The target is a PemK/MazF family toxin of a type II toxin-antitoxin system from Hymenobacteraceae.

Target sequence: MKYKQGDIVWINFPFTDGSQSKPRPALILSNTRVNDTGDYILVQITSKVRNDGLSLAISVNDYRLSPLLLTSYVRIHRIFTSNEALISSKISAVTDRFTQKVINQLILLLQ

Starting binder sequence: MKIRASLVQLEDDGDPPVKNPEAQAIFQESRRKFERKARRKEARMSPGERVHLGYSLQFKIDGKAYALVFSVDIRKKR

The two are predicted to dock like this:
Amino acid sequence: MKYKQGDIVWINFPFTDGSQSKPRPALILSNTRVNDTGDYILVQITSKVRNDGLSLAISVNDYRLSPLLLTSYVRIHRIFTSNEALISSKISAVTDRFTQKVINQLILLLQ
Amino acid sequence: MKIRASLVQLEDDGDPPVKNPEAQAIFQESRRKFERKARRKEARMSPGERVHLGYSLQFKIDGKAYALVFSVDIRKKR
Repeated sequence: MKYKQGDIVWINFPFTDGSQSKPRPALILSNTRVNDTGDYILVQITSKVRNDGLSLAISVNDYRLSPLLLTSYVRIHRIFTSNEALISSKISAVTDRFTQKVINQLILLLQ
Repeated sequence: MKIRASLVQLEDDGDPPVKNPEAQAIFQESRRKFERKARRKEARMSPGERVHLGYSLQFKIDGKAYALVFSVDIRKKR
């Protein structure tokens, strides 16, 4: 596997109709059972502030590597799967504690 | 060899095309450098070898944040 749980990556979404894919930042949530297949389960990252209670801020102390340039948020409900071929590069990474926090919040949405 | 190259403005989640000429200039110069790096890598690869290269850079111009993102999957012919 090329990427691991807690990595923040640039990922290309091919799904915009007729247009070129555009890279967006995303957090890898899946563990090695998924990642070893070359597939990943990810959640969207955005710099935009929303007031719907579905954003989890990424604080400076949540990063294990250099923080993203803008204050950024995990959009907890914006979960998706993708293949490693759509991942351009690793940007950064978050702590295991933060990753687990996101997973726990996601589970609450699926109960 | 097909290089994927994108320039995005981070405040817009990358949706609109970037029109800033300074950002475009940085993007085009960085793209040329990445292409040269990819070609040098391919030249050193063994027949049948497969490699993924990726590079990204975040920067600000006049208070706006941008990123350039490059990648390529290289497969050396057997």

Every structure here is computed, and each mutation's effect is inferred from the modelled interface rather than measured.

## Step 1: position 4

Is R to G at position 4, in the binder's first strand, bad news for binding? Yes, predicted binding suffers. R4 rests against the target's N12, while glycine keeps no steady contact, and the binder's S71 also loses its hydrogen bond to the target's S88. New bonds elsewhere apparently cannot compensate, so the starting design remains the running best.

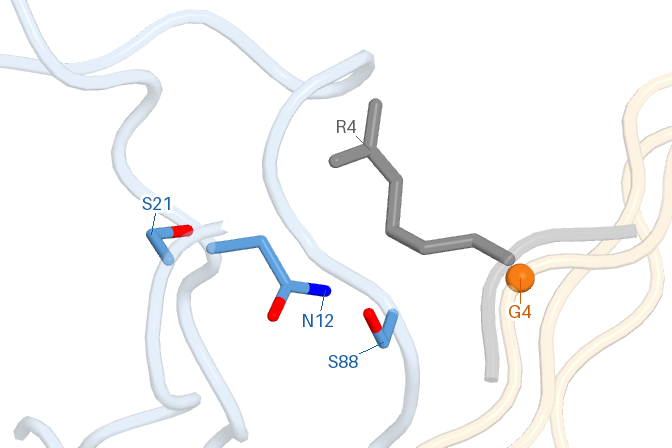
R to G at position 4 near the target's N12, S21 and S88, with the old side chain gray, the new one orange and target residues blue. These views use one predicted model apiece and draw its polar contacts as dashes; only those that persist from model to model count as bonds in the text.

## Step 2: position 71

Would the variant with S to D at position 71, in the third strand, bind less well than the running best? No, it is predicted to bind better. Both side chains touch the target's S88 and hydrogen-bond to it, so the contacts alone do not explain the gain. A charged carboxylate may simply make the stronger hydrogen bond. D71 is carried forward.

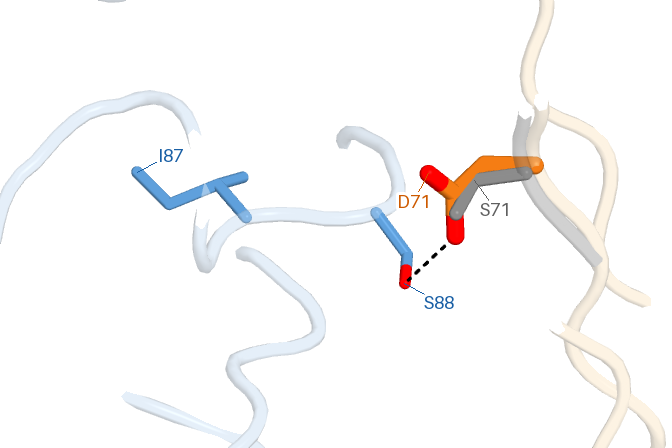
S to D at position 71, beside the target's I87 and S88.

## Step 3: position 50

Would you expect R to P at position 50, in the second strand, to loosen the binder's hold? No, the modelled hold is about the same. Neither residue has a lasting contact with the target, which may be why so drastic a swap is tolerated. R50 stays.

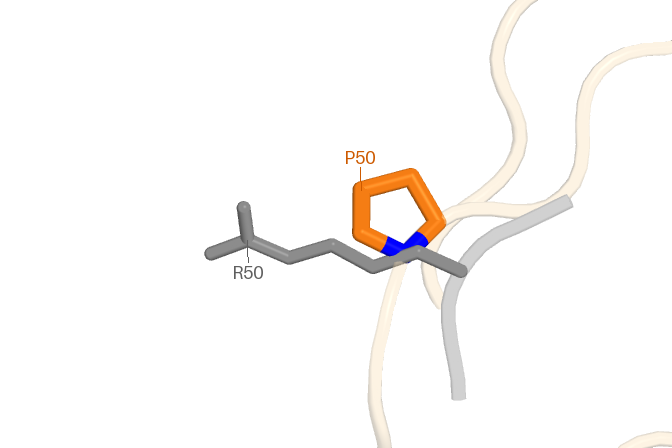
R to P at position 50, with no target residue close enough to draw.

## Step 4: positions 8 and 13

Do V to E at position 8 and D to E at position 13 leave binding unchanged? No, predicted binding goes down. In the first strand, V8 lies against the target's P23, whereas E8 touches its K22 and forms a salt bridge with its R24. In the following loop, E13 retains the contacts D13 had with the target's R24, T46 and K48 and adds K22 and S47.

Trading a nonpolar contact for polar ones may be the cost, but this step cannot separate the mutations. Neither is kept.

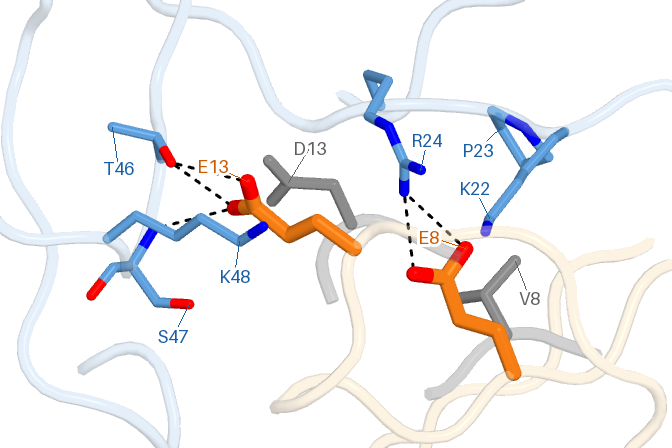
V to E at position 8 and D to E at position 13, near the target's K22, P23, R24, T46, S47 and K48.

## Step 5: positions 5 and 60

Are A to N at position 5 and K to H at position 60 bad news for binding? Yes, predicted binding suffers badly. A5, in the first strand, only grazes the target's Q20, and N5 has no steady partner. H60, in the second strand, leans on the target's L69 just as K60 does, while the binder's R4 loses touch with the target's N12. These modest changes do not explain so large a drop, and both mutations are discarded.

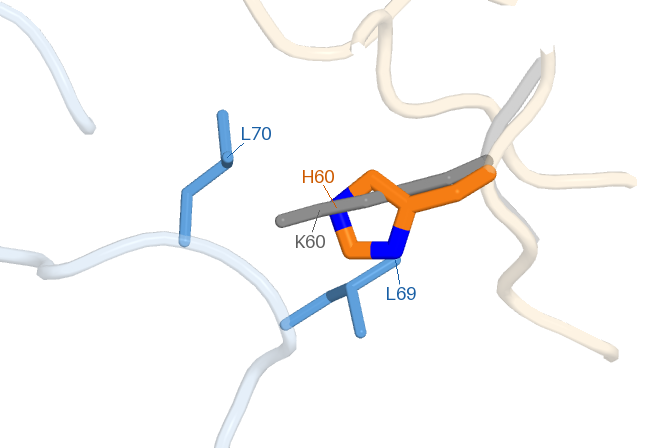
K to H at position 60, near the target's L69 and L70.

## Step 6: position 60

Would the variant with K to R at position 60 bind less well than the running best? No, it is expected to bind about as well. Arginine is still long and positive, though it only brushes the target's L69 and L70 where lysine sits against L69. Close packing here seems dispensable, but K60 stays.

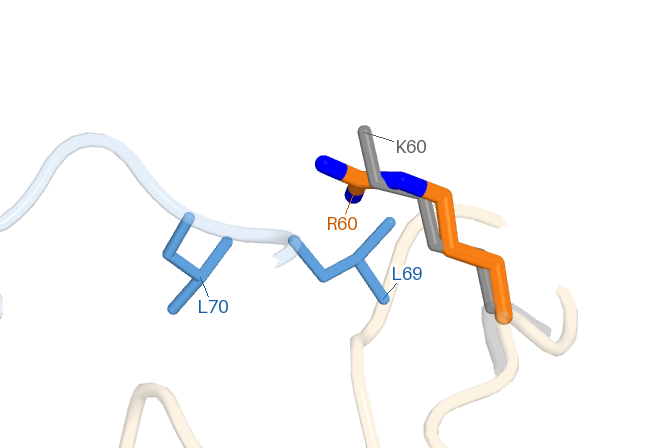
K to R at position 60, near the target's L69 and L70.

## Step 7: position 56

Would you expect S to N at position 56, in the second strand, to loosen the hold? No, it tightens it in the prediction. S56 touches the target's W10 and hydrogen-bonds to it. N56 still touches that ring but bonds instead to the target's S89 and the backbone of K90, probably because its amide reaches farther and can both donate and accept hydrogen bonds. The binder's V8 also gains contact with W10. N56 joins D71 in the running best.

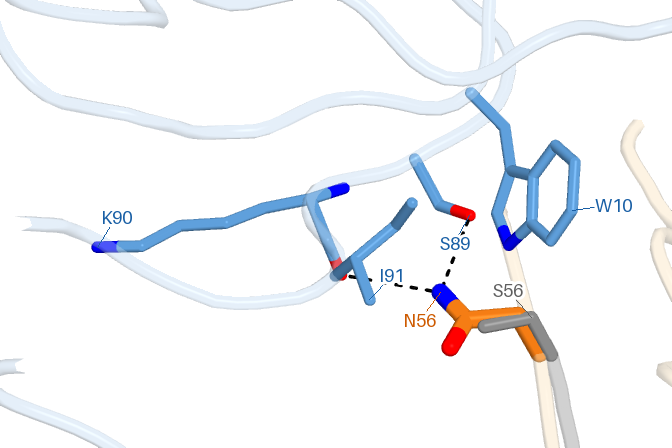
S to N at position 56, among the target's W10, S89, K90 and I91.

## Step 8: position 58

Does Q to S at position 58, in the second strand, leave binding unchanged? Yes, predicted binding is essentially unchanged. Q58 lies against the target's L68 and L69 and bonds to the L69 backbone. Serine keeps only the packing on L69, which the binder's L10 now touches too. The hydrogen bond therefore looks optional, though Q58 is retained.

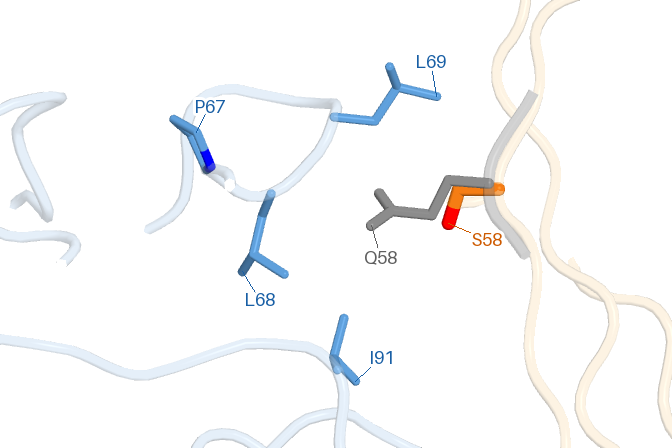
Q to S at position 58, near the target's P67, L68, L69 and I91.

## Step 9: position 55

Is Y to E at position 55, in the second strand, bad news for binding? No, the prediction is neutral news. Both residues merely skim the target's S89, so exchanging a ring for a charge probably has little to disturb. The binder's F70 loses a backbone bond to the target's S88 at no evident cost. Y55 stays.

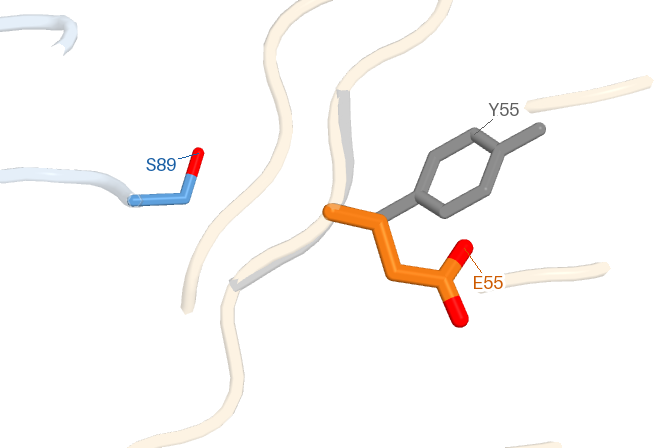
Y to E at position 55, near the target's S89.

## Step 10: position 6

Would the variant with S to F at position 6, in the first strand, bind less well than the running best? Yes, it is predicted to bind far less well. Serine touches the target's P23, and phenylalanine extends to W10 and S88 as well. But in the binder's loop, D13 loses hydrogen bonds to the target's T46 and S47, and D15 loses a salt bridge with its R24. The ring may wedge the partners out of position, and S6 is kept.

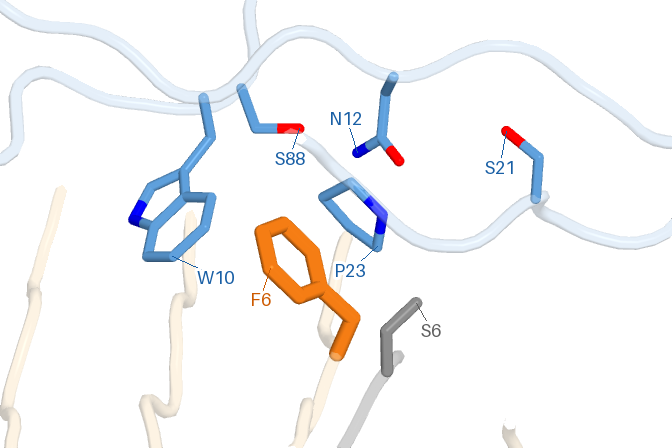
S to F at position 6, among the target's W10, N12, S21, P23 and S88.

## Step 11: position 69

Would you expect V to L at position 69, in the third strand, to loosen the hold? Yes, the modelled hold loosens. Both residues sit against the target's W10 and P23. With leucine, however, the binder's V8 leaves W10, and its D13 trades bonds to the target's T46 and S47 for a salt bridge with K48. Even a little extra bulk seems to shift the fit, so V69 stays.

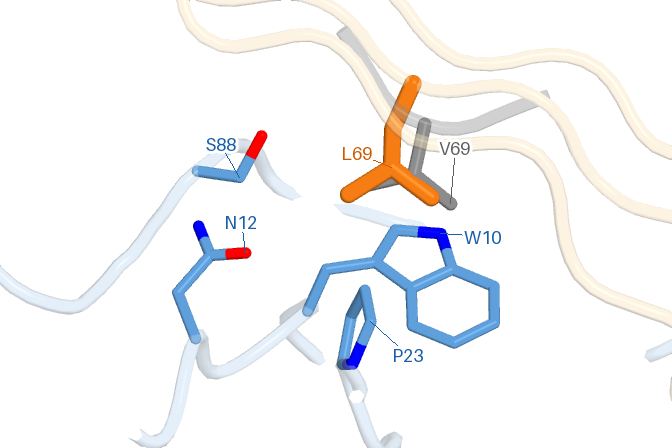
V to L at position 69, near the target's W10, N12, P23 and S88.

## Step 12: positions 69 and 71

Do V to R at position 69 and D to Y at position 71 leave binding unchanged? No, predicted binding falls steeply, and the binder cannot be placed reliably on the target. Arginine brings a long, charged chain where valine meets the target's W10 and P23, and tyrosine brings a ring where aspartate bonds to its S88. Either could be responsible, and both are dropped.

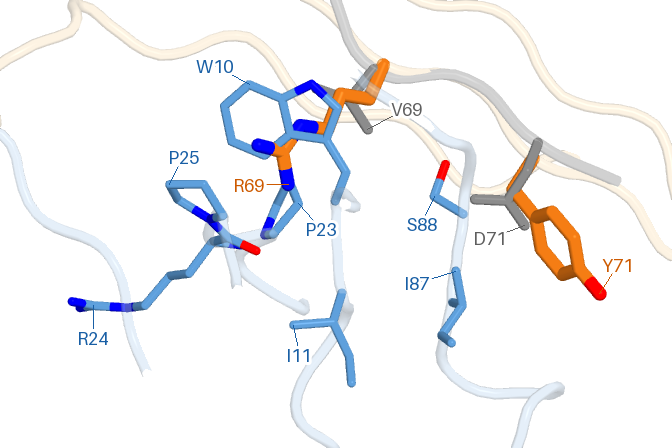
V to R at position 69 and D to Y at position 71, laid onto the earlier design's pose near the target's W10, P23 and S88.

## Step 13: position 71

Is D to L at position 71 bad news for binding? Yes, predicted binding suffers greatly. Leucine resembles aspartate in shape and still touches the target's S88, but its side chain cannot hydrogen-bond. The binder's R4 also loses a bond to the backbone of the target's A85. Together with step 2, this suggests that the site rewards a small hydrogen-bonding group. D71 remains.

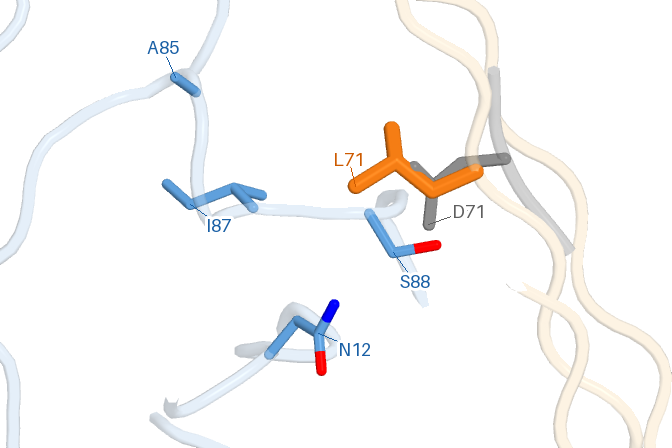
D to L at position 71, near the target's N12, A85, I87 and S88.

## Step 14: position 67

Would the variant with A to I at position 67, in the third strand, bind less well than the running best? Yes, much less well, by prediction. Alanine touches the target's W10, and isoleucine reaches I91 too. The binder's N56, however, loses both W10 and its bond to the target's S89, and the salt bridge from the binder's D15 disappears. The branched side chain probably crowds its neighbour, so A67 stays.

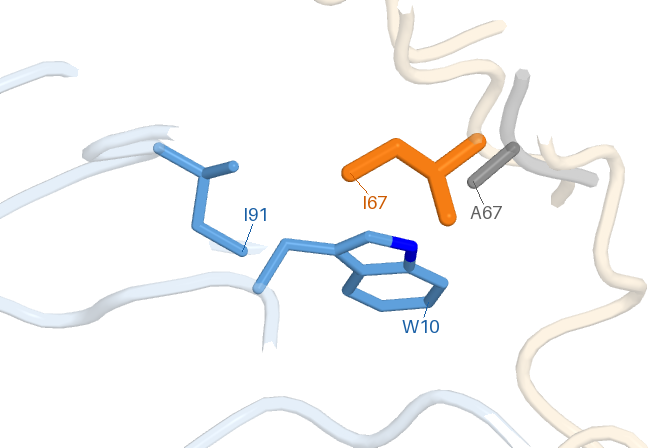
A to I at position 67, beside the target's W10 and I91.

## Step 15: positions 4 and 69

Would you expect R to L at position 4 and V to F at position 69 to loosen the hold? Yes, the predicted hold loosens sharply, and no trustworthy arrangement of the complex emerges. Leucine cannot reproduce the arginine side chain's bond to the target's A85 backbone, and phenylalanine may be too large beside its W10 and P23. The effects cannot be told apart, and neither mutation is kept.

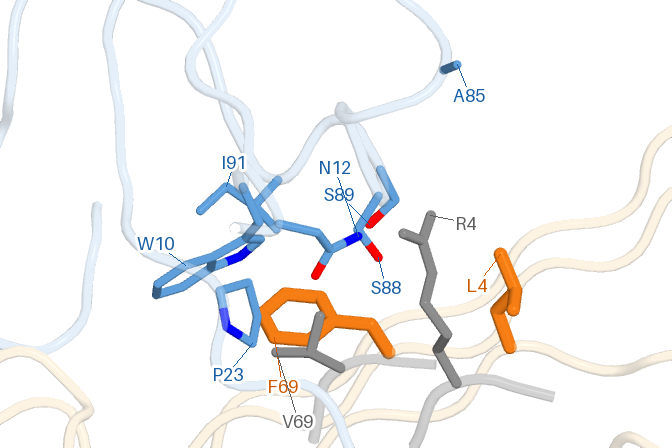
R to L at position 4 and V to F at position 69, near the target's W10, N12, P23 and A85.

## Step 16: position 61

Does I to V at position 61, in the second strand, leave binding unchanged? Yes, computed binding stays about level. Neither side chain holds a contact with the target, and trimming a methyl group is a mild change. The running best keeps I61.

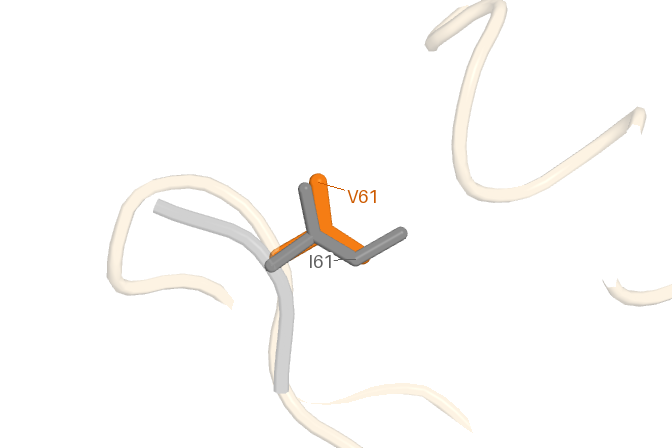
I to V at position 61, with no target residue near enough to show.

## Step 17: position 4

Is R to P at position 4 bad news for binding? Yes, predicted binding suffers severely, and the binder's placement becomes uncertain. Proline lacks arginine's reach toward the target's N12 and A85, and its missing backbone NH may also disrupt the strand. As with glycine, removing the long polar side chain appears costly. R4 stays.

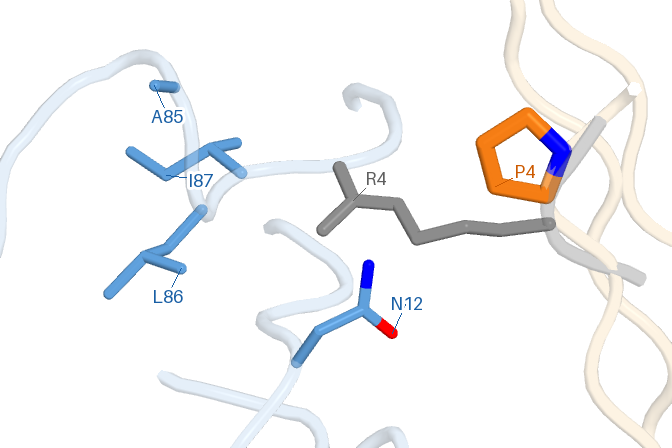
R to P at position 4, near the target's N12, A85, L86 and I87.

## Step 18: position 58

Would the variant with Q to R at position 58 bind less well than the running best? Yes, it is expected to bind far less well. Arginine touches the target's L69 and I91 but gives up L68 and the bond to the L69 backbone. Serine loses those too without harm, so the likelier problem is a bulky, charged group among nonpolar residues. Q58 stays.

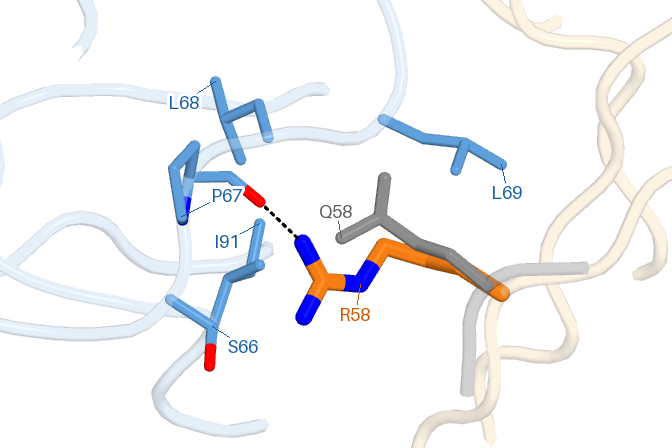
Q to R at position 58, near the target's P67, L68, L69 and I91.

## Step 19: positions 13 and 16

Would you expect D to E at position 13 and P to G at position 16, both in the binder's loop, to loosen the hold? No, together they tighten the predicted hold. E13 keeps hydrogen bonds to the target's T46 and the S47 backbone, gives up K48, packs against T46 and bonds through its own backbone to R24. P16 has no steady contact, whereas G16 makes a backbone bond to the target's K22. The binder's L7 gains one with K22 too, and its D15 settles against the target's F15 and S21.

A more flexible loop may fit this surface better. E13 also appears in the weaker variant of step 4, and neither mutation is tested alone, so the credit belongs to the pair. Both are kept.

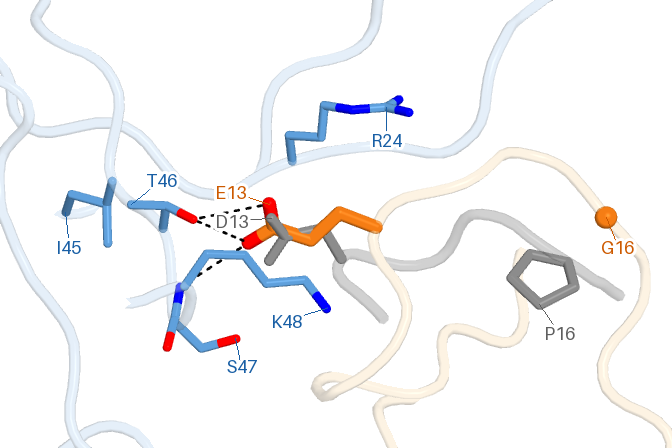
D to E at position 13 and P to G at position 16, near the target's R24, I45, T46, S47 and K48.

## What this target wants

The best design overall carries E13, G16, N56 and D71. It is predicted to bind far better than the starting design, with a confidently modelled interface.

Final binder sequence: MKIRASLVQLEDEGDGPVKNPEAQAIFQESRRKFERKARRKEARMSPGERVHLGYNLQFKIDGKAYALVFDVDIRKKR

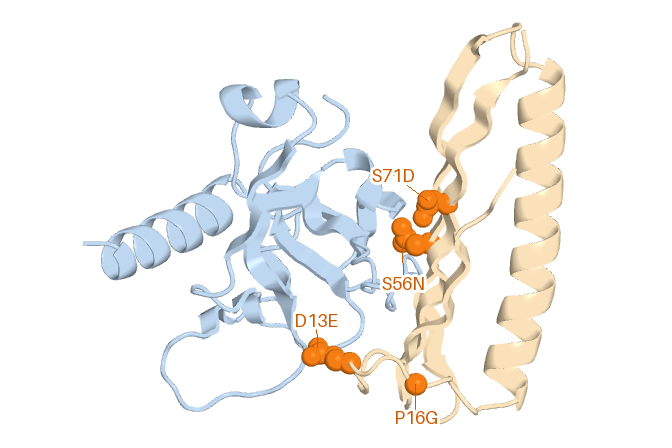
The final complex, with the target pale blue, the binder pale orange and the side chains that differ from the start as orange spheres.

The predictions favor compact side chains over the target's W10 and P23, as supplied by the binder's S6, V8, A67 and V69. Around that patch they favor hydrogen-bonding groups: arginine at position 4 for the target's N12 and A85, asparagine at 56 for S89 and K90, and aspartate at 71 for S88.

In the binder's loop, they favor E13 together with G16, alongside D15 and its salt bridge to the target's R24. The binder's L10, A65, Q58 and K60 cover the target's L69 and L70, with serine tolerated at 58 and arginine at 60. Positions 50, 55 and 61 have little or no contact and accept the substitutions tried.

The changes to avoid, by these predictions, are added bulk at positions 6, 67 and 69, arginine at 58, leucine at 71 and the loss of arginine at 4. On this surface, a larger side chain that touches more of the target often seems to cost the binder better contacts elsewhere.